Biochemist: The target is an HPr domain-containing protein from Leptotrichiaceae: MKSIKLKIKNEQGLHARPSTKFVNFTENFNGDISVIANGERVDGKNIMGLMLLSLGLGDEFVVEANSITGNEKDEIDILSKLKNLVEVLKFNE

The starting antibody Fv, numbered sequentially along each chain, is: VH: QVQLVQSGAEVKKPGASVKVSCKASGYTFIDAVIHWVRQAPGQGLEWVGWINTNLGLIFYAQKFRGRVTMTRDTSISTAYMELSRLRSDDTAVYYCARSDGYEHHRPFDYWGRGTLVTVSS VL: QAVLTQPPSVSGAPGQRVTISCTGSSSNSGSLYRVHWYQQLPGTAPKLLIYGNNYRPSGVPDRFSGSKSGTSASLAITGLQAEDEADYYCQSVDFSLIAFVFGGGTQLTVL

Here is the predicted structure of the unmutated complex.
Amino acid sequence: MKSIKLKIKNEQGLHARPSTKFVNFTENFNGDISVIANGERVDGKNIMGLMLLSLGLGDEFVVEANSITGNEKDEIDILSKLKNLVEVLKFNE
Amino acid sequence: QVQLVQSGAEVKKPGASVKVSCKASGYTFIDAVIHWVRQAPGQGLEWVGWINTNLGLIFYAQKFRGRVTMTRDTSISTAYMELSRLRSDDTAVYYCARSDGYEHHRPFDYWGRGTLVTVSS
Amino acid sequence: QAVLTQPPSVSGAPGQRVTISCTGSSSNSGSLYRVHWYQQLPGTAPKLLIYGNNYRPSGVPDRFSGSKSGTSASLAITGLQAEDEADYYCQSVDFSLIAFVFGGGTQLTVL
């Protein structure tokens, strides 16, 4: 299992479009993706769960990737893609 | 000025369906989420579900899954809620309400005036 | 099962302070998460009063305030006025149900 801390960079935060883009990366990951913020843990493959965290600009959250086969390279790869989406591309917004 | 204008009161028999409309104005329709909330006479507020008006993504409260359908028409800035197989305990005022896409706390900041749906034999 | 518990009614005299509690109590709910408050005057739609636990929208008097601590939230109304007579609802998120949830409502009477 690998984890990374990310910060919201887009002005509207984790609303429906960013949540959909996030899940586009996570839905086919062979394992579990969890998002942790403000003491709550949600399934990183669940668009509604992500939206309910109500994360806005500057808010921080943790992503955990746990490959079903224990493949750490796959865990690092998905977390690197999510970091690029969230912090570099800013959900393309 | 943000406004949500709902369709008029409906009287239905058990087993029928009802479709309530909610026309939005005063903001960019696709930048927000429309929620549906109902209130039976003398009772509290009950969340029915929501629709993201841009993508058409929907989520229904568990109690209503299988009986409710939420849609929208972005060309006329209108959201719809259809409830099927009506029962007498579906008698309620049905509200639409907005959550602004620019407010990350996601409160229901503007509400329609409600549509009374009466289900009686 | 009720997710958010509110007292069914509260009352106060003009000029007094009243509080309305909202407690998370469902089987899978932990702490309350980002509580909102709505006022419903008789015969009208609900109106946003407080959001994000303690933020006040433009146009809401500063005698309305909200707070949250762990599993409990509170709406406080100071300088109580006759026009405050209404029903008040708290709202939060239930992460186990993946849903928005309302409290049962509190009827405020101004004596």
């Amino acid at each position: 299992m690998k984890s990374i801390k990310l910060k919201i960079k887009n002005e509207q935060g984790l609303h429906a479009r960013p949540s959909t883009k996030f899940v586009n990366f996570t839905e086919n990951f062979n394992g579990d993706i969890s998002v942790i913020a403000n003491g709550e843990r949600v399934d990183g493959k669940n668009i509604m769960g992500l939206m309910l965290l109500s994360l806005g600009l500057g808010d921080e959250f943790v992503v955990e990737a746990n490959s079903i086969t224990g493949n750490e390279k796959d865990e690092i790869d998905i977390l690197s893609k999510l970091k690029n989406l969230v912090e570099v591309l800013k959900f393309n917004e | 000025q943000v406004q949500l204008v709902q369709s008029g009161a409906e009287v239905k028999k058990p087993g029928a369906s009802v479709k309530v409309s909610c026309k939005a104005s005063g903001y960019t329709f696709i930048d927000a989420v429309i929620h549906w909330v109902r209130q039976a006479p003398g009772q509290g507020l009950e969340w029915v579900g929501w629709i993201n008006t841009n993508l058409g993504l929907i989520f229904y409260a568990q109690k209503f899954r299988g009986r409710v359908t939420m849609t929208r028409d972005t060309s006329i800035s209108t959201a719809y809620m259809e409830l099927s197989r009506l029962r007498s305990d579906d008698t309620a005022v049905y509200y639409c309400a907005r959550s602004d896409g620019y407010e990350h706390h996601r409160p229901f900041d503007y509400w329609g005036r409600g549509t009374l749906v009466t289900v009686s034999s | 099962q009720a997710v958010l518990t509110q007292p069914p009614s509260v009352s106060g005299a003009p000029g007094q302070r009243v509080t309305i509690s909202c407690t998370g109590s469902s089987s899978n709910s932990g702490s309350l998460y980002r509580v909102h408050w709505y006022q419903q005057l008789p015969g009208t739609a609900p109106k946003l009063l407080i959001y994000g636990n303690n933020y006040r929208p433009s146009g809401v008097p500063d005698r309305f305030s909200g707070s949250k601590s762990g599993t409990s939230a509170s709406l406080a109304i100071t300088g109580l006025q006759a026009e405050d007579e209404a029903d008040y609802y708290c709202q939060s998120v239930d992460f186990s149900l993946i849903a928005f949830v309302f409290g049962g409502g509190t009827q405020l009477t101004v004596l």

Structural biologist: All structures and effects here come from comparing computed models of the interface, not from measurements.

Biochemist: In the light chain, L:F95 rests against target residues E40, V42, L52 and L53. What is the predicted binding consequence of L:F95Y?

Structural biologist: Decline, and a large one. The mutant has no reliable pose, so contacts cannot explain it. Perhaps the added hydroxyl fits poorly against this largely hydrophobic patch.

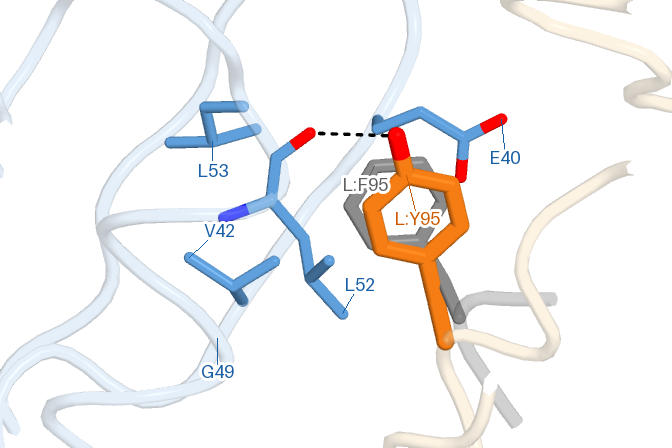
L:F95Y beside target E40, V42, L52 and L53, with the old side chain gray, the new one orange and target residues blue. Throughout, dashed lines are the polar contacts of just the one model drawn; a bond that most other predictions lack is treated as absent in the text.

Biochemist: In the heavy chain, H:L55 touches target A16 and R17. Would H:L55T be a stronger or weaker candidate?

Structural biologist: Weaker, the prediction suggests. Threonine reaches only R17, and H:Y102 loses its hydrogen bond to target Q12. The shorter side chain probably covers this helix less well.

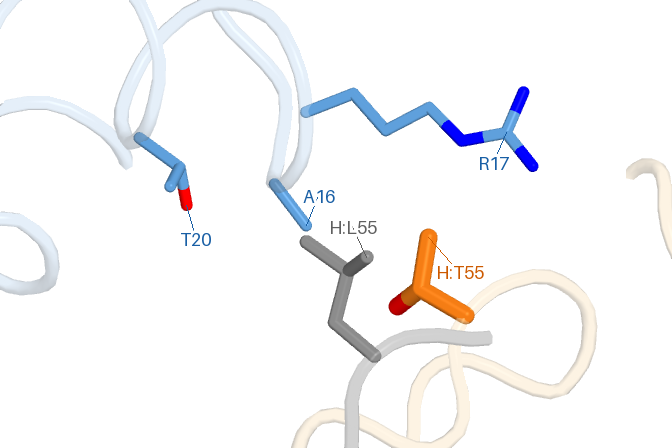
H:L55T beside target A16, R17 and T20.

Biochemist: L:I98 lies against target M48 and L52. What is your verdict on L:I98E?

Structural biologist: Favourable; predicted binding goes up, making this the template for further mutations. Glutamate trades that packing for a hydrogen bond to target N46, which may suit the polar rim of the patch. H:R106 also gains a hydrogen bond to target S54, though H:Y102 leaves Q12.

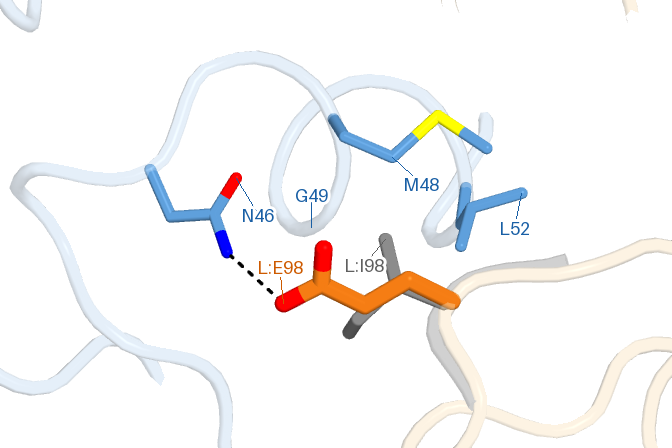
L:I98E beside target N46, M48 and L52.

Biochemist: H:G101 makes no consistent target contact. A verdict on H:G101I?

Structural biologist: Improvement, as modelled, and it joins the template. Isoleucine grazes target Q12 and H15, while H:Y102 regains its packing and hydrogen bond with Q12. Replacing a flexible glycine may steady CDR-H3.

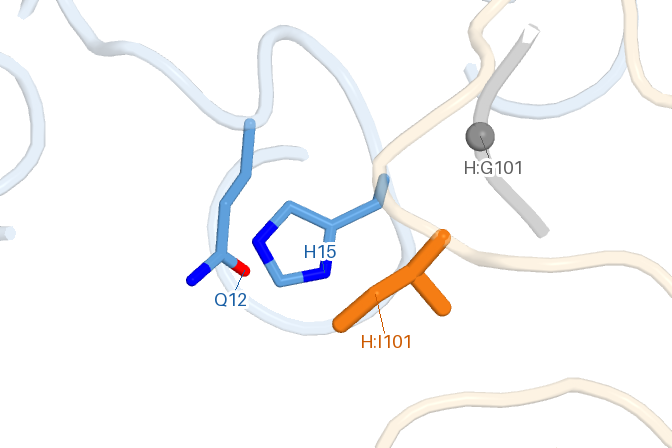
H:G101I near target Q12 and H15, with the old binder overlaid on the new pose.

Biochemist: Besides those light H:I101 contacts, the template has L:E98 bonding to target N46 and touching M48. Is H:I101G/L:E98D stronger or weaker?

Structural biologist: Weaker, by prediction. Aspartate keeps both contacts, but glycine makes none, and H:Y102 lets go of Q12 again. Undoing the previous mutation probably accounts for the decline, though aspartate's share is unknown.

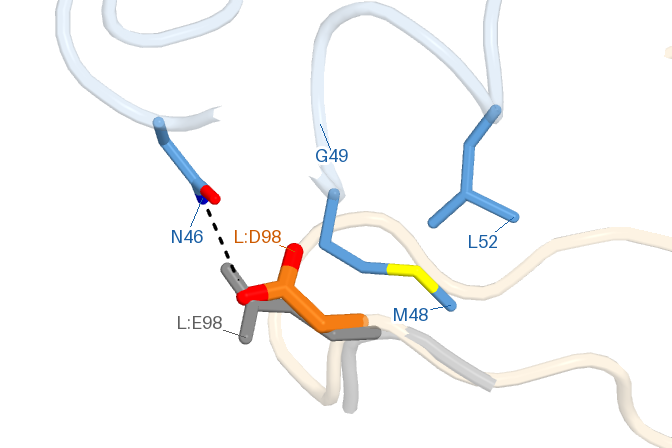
L:E98D beside target N46, M48 and L52.

Biochemist: H:I101 skims target Q12 and H15, while L:D94 has no stable contact. Your verdict on H:I101H/L:D94F?

Structural biologist: Neutral; computed binding is about flat, so the template stays. Histidine lies against both residues and hydrogen-bonds to Q12, while phenylalanine finds no partner. The contacts don't explain why the extra interactions bring no gain.

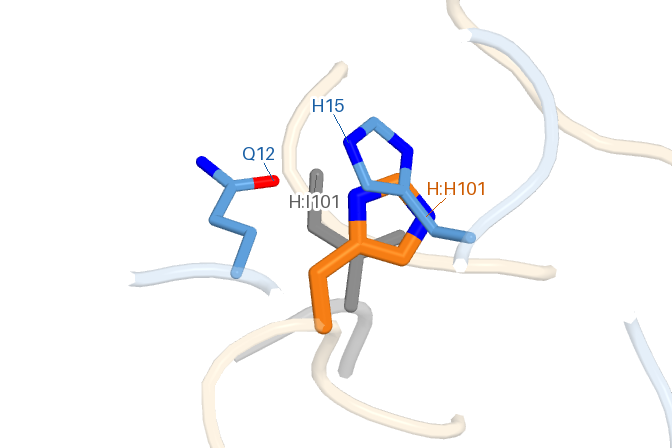
H:I101H beside target Q12 and H15.

Biochemist: H:R106 leans on target S54, and L:E98 meets N46 and M48. How would you sum up H:R106A/L:E98D?

Structural biologist: A steep predicted decline. Alanine hardly reaches S54, whereas aspartate retains its partners. The earlier mutant carrying L:E98D suffered less, which points toward the loss of the long arginine without isolating it.

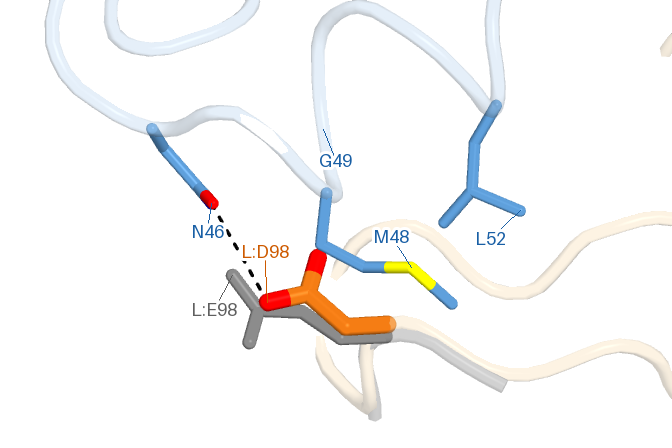
L:E98D, from H:R106A/L:E98D, near target N46 and M48.

Biochemist: L:Y33 covers target N38, E40 and L53, hydrogen-bonding to N38 and the L53 backbone. Would L:Y33N be stronger or weaker?

Structural biologist: Much weaker, in the model. Asparagine only brushes N38. It seems too short to replace a ring that supplies broad packing and holds a hydroxyl within bonding distance.

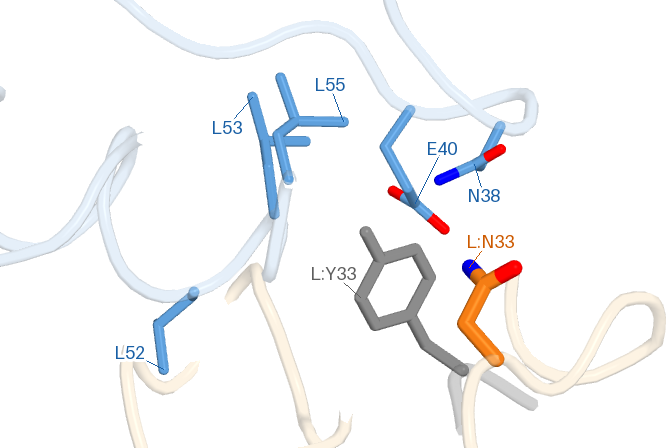
L:Y33N beside target N38, E40 and L53.

Biochemist: L:S31 just grazes target E40. What verdict does L:S31T get?

Structural biologist: Neutral; expected binding is essentially level, and the template keeps serine. Threonine makes the same glancing contact, so its extra methyl probably has little to do.

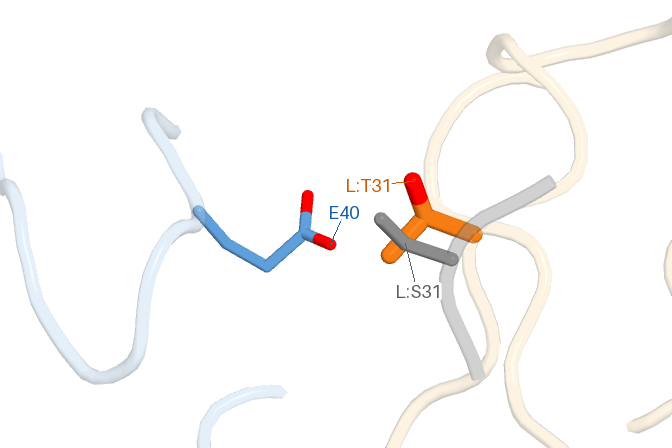
L:S31T beside target E40.

Biochemist: H:V33 has no lasting target contact, and H:R106 rests on S54. H:V33D/H:R106K?

Structural biologist: Improvement is predicted, and both enter the template. Aspartate hydrogen-bonds to target H15, and lysine preserves the S54 contact. Packing also appears between H:I101 and H15, H:W50 and L52, and H:F59 and M51. Engaging H15 is a plausible reason, but neither mutation can be credited alone.

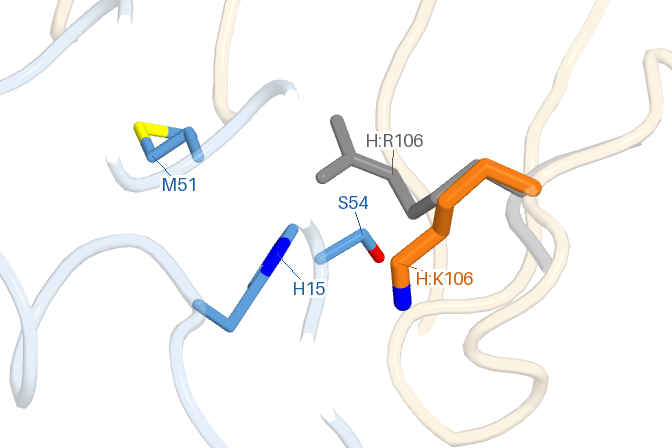
H:R106K beside target H15, M51 and S54.

Biochemist: L:F95 covers target E40, V42, L52 and L53, while L:A99 skims L52. Stronger or weaker with L:F95K/L:A99Y?

Structural biologist: Far weaker, as computed. Lysine holds no steady contact, tyrosine merely brushes target M48, and H:D33 loses its bond to H15. Uncovering the hydrophobic patch is a likely cost, though tyrosine may contribute.

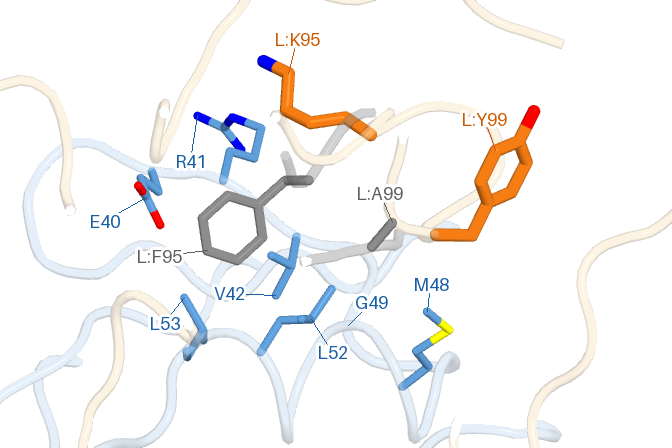
L:F95K/L:A99Y near target E40, V42, M48, L52 and L53.

Biochemist: L:V93 shares target L52 with that same phenylalanine. Your verdict on L:V93T/L:F95R?

Structural biologist: Unfavourable; predicted binding falls sharply. Threonine still meets L52, and arginine forms a salt bridge with target E40 but abandons V42, L52 and L53. A charge pair apparently cannot repay the lost nonpolar packing in this mutant.

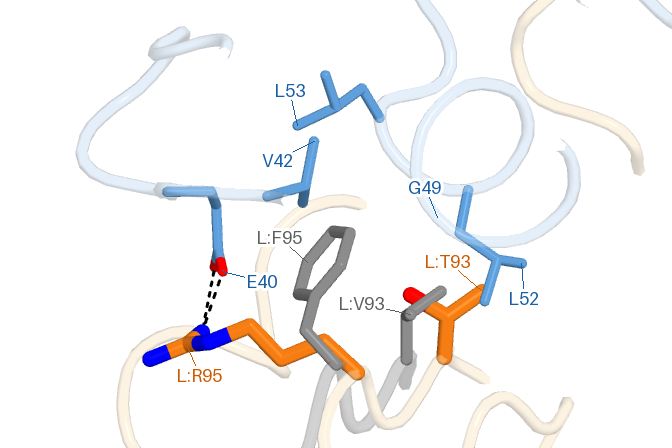
L:V93T/L:F95R near target E40, V42, L52 and L53.

Biochemist: H:D33 bonds to target H15, and L:F95 occupies the patch around L52. Is H:D33S/L:F95W a stronger or weaker candidate?

Structural biologist: Weaker, the model suggests. Tryptophan keeps phenylalanine's partners and adds a hydrogen bond to target E40, but serine loses H15, as does H:I101. The cost may lie at H15, although the bulkier ring cannot be cleared.

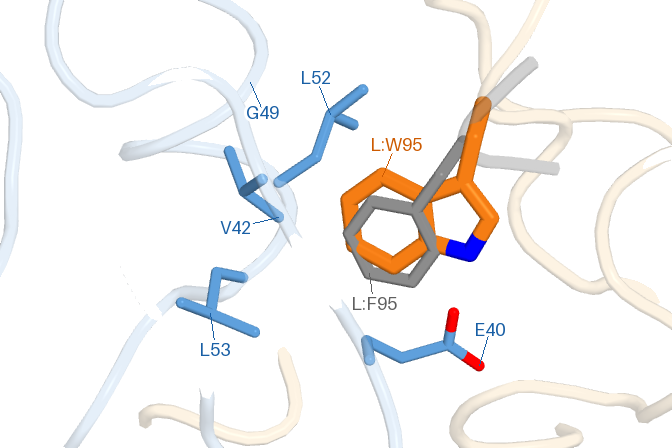
L:F95W beside target E40, V42, L52 and L53.

Biochemist: H:N52 hydrogen-bonds to target H15 and touches A16. A verdict on H:N52H?

Structural biologist: Decline, by prediction. Histidine keeps A16 but loses the bond, and both H:D33 and H:I101 disengage from H15. The larger side chain probably disturbs the arrangement around that residue.

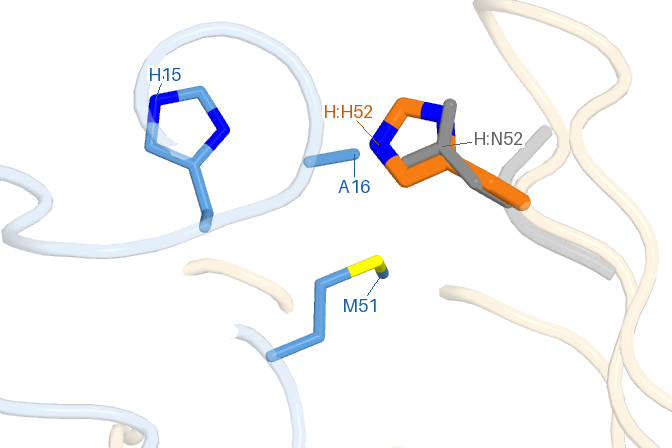
H:N52H beside target H15, A16 and M51.

Biochemist: L:S31 brushes target E40, and L:F95 spans E40, V42, L52 and L53. What is the verdict on L:S31N/L:F95L?

Structural biologist: Unfavourable; modelled binding goes down. Asparagine remains peripheral, and leucine keeps every partner except L53. Leucine may have suitable chemistry but too little reach, though the two mutations are not separated.

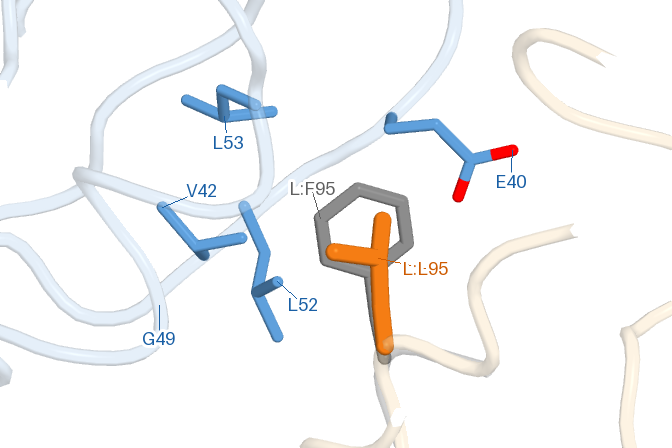
L:F95L beside target E40, V42, L52 and L53.

Biochemist: L:R34 hydrogen-bonds to the target backbone at L53 and S54 and rests against S54. Stronger or weaker with L:R34Y?

Structural biologist: Neither; it is predicted to be about equivalent, so arginine stays. Tyrosine keeps the packing without those bonds. New hydrogen bonds from H:K106 to the target M51 backbone and from L:S29 to E40 may compensate.

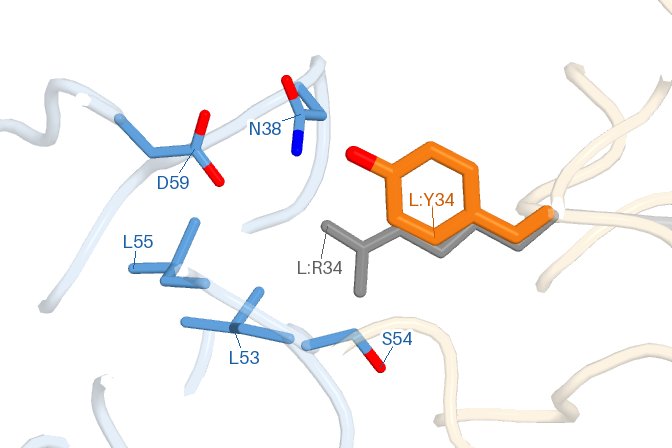
L:R34Y beside target N38, L53 and S54.

Biochemist: Which design ranks highest overall?

Structural biologist: The one carrying H:V33D/H:G101I/H:R106K/L:I98E, which has a confidently modelled interface and is predicted to bind far better than the start: VH: QVQLVQSGAEVKKPGASVKVSCKASGYTFIDADIHWVRQAPGQGLEWVGWINTNLGLIFYAQKFRGRVTMTRDTSISTAYMELSRLRSDDTAVYYCARSDIYEHHKPFDYWGRGTLVTVSS VL: QAVLTQPPSVSGAPGQRVTISCTGSSSNSGSLYRVHWYQQLPGTAPKLLIYGNNYRPSGVPDRFSGSKSGTSASLAITGLQAEDEADYYCQSVDFSLEAFVFGGGTQLTVL

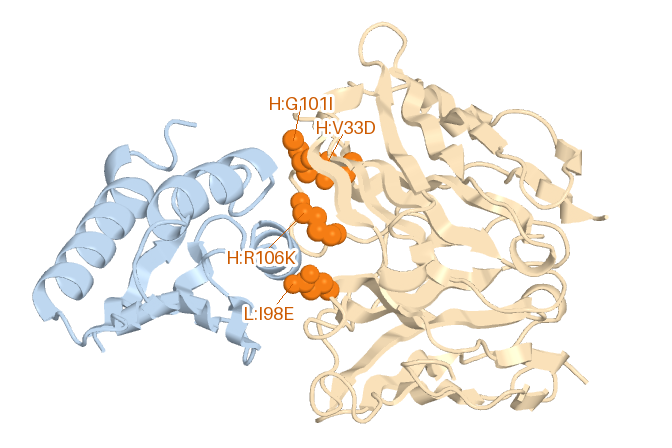
The final complex, with the target pale blue, the binder pale orange and side chains that differ from the start as orange spheres.

Biochemist: What does this target want from a binder?

Structural biologist: The predictions favour hydrophobic cover over the target helix bearing M48, M51, L52 and L53, supplied by H:W47, H:W50, H:F59, L:V93, L:F95 and L:F100. Phenylalanine looks best at L:95, since every mutant replacing it fares worse. Nearby, L:Y33 combines packing with hydrogen bonds, while H:L55 covers target A16 and R17.

Around that core, they favour well-placed polar groups: L:E98 for target N46, and H:D33 with H:N52 for H15. H:101 prefers isoleucine to glycine, and H:106 appears suited to a long, basic side chain beside target S54. L:31 and L:34 are more tolerant.

They argue against tyrosine or a positive charge at L:95, shortening L:Y33 or H:L55, histidine at H:52, and probably alanine at H:106. An added hydrogen bond or salt bridge is not expected to rescue a design that gives up core packing.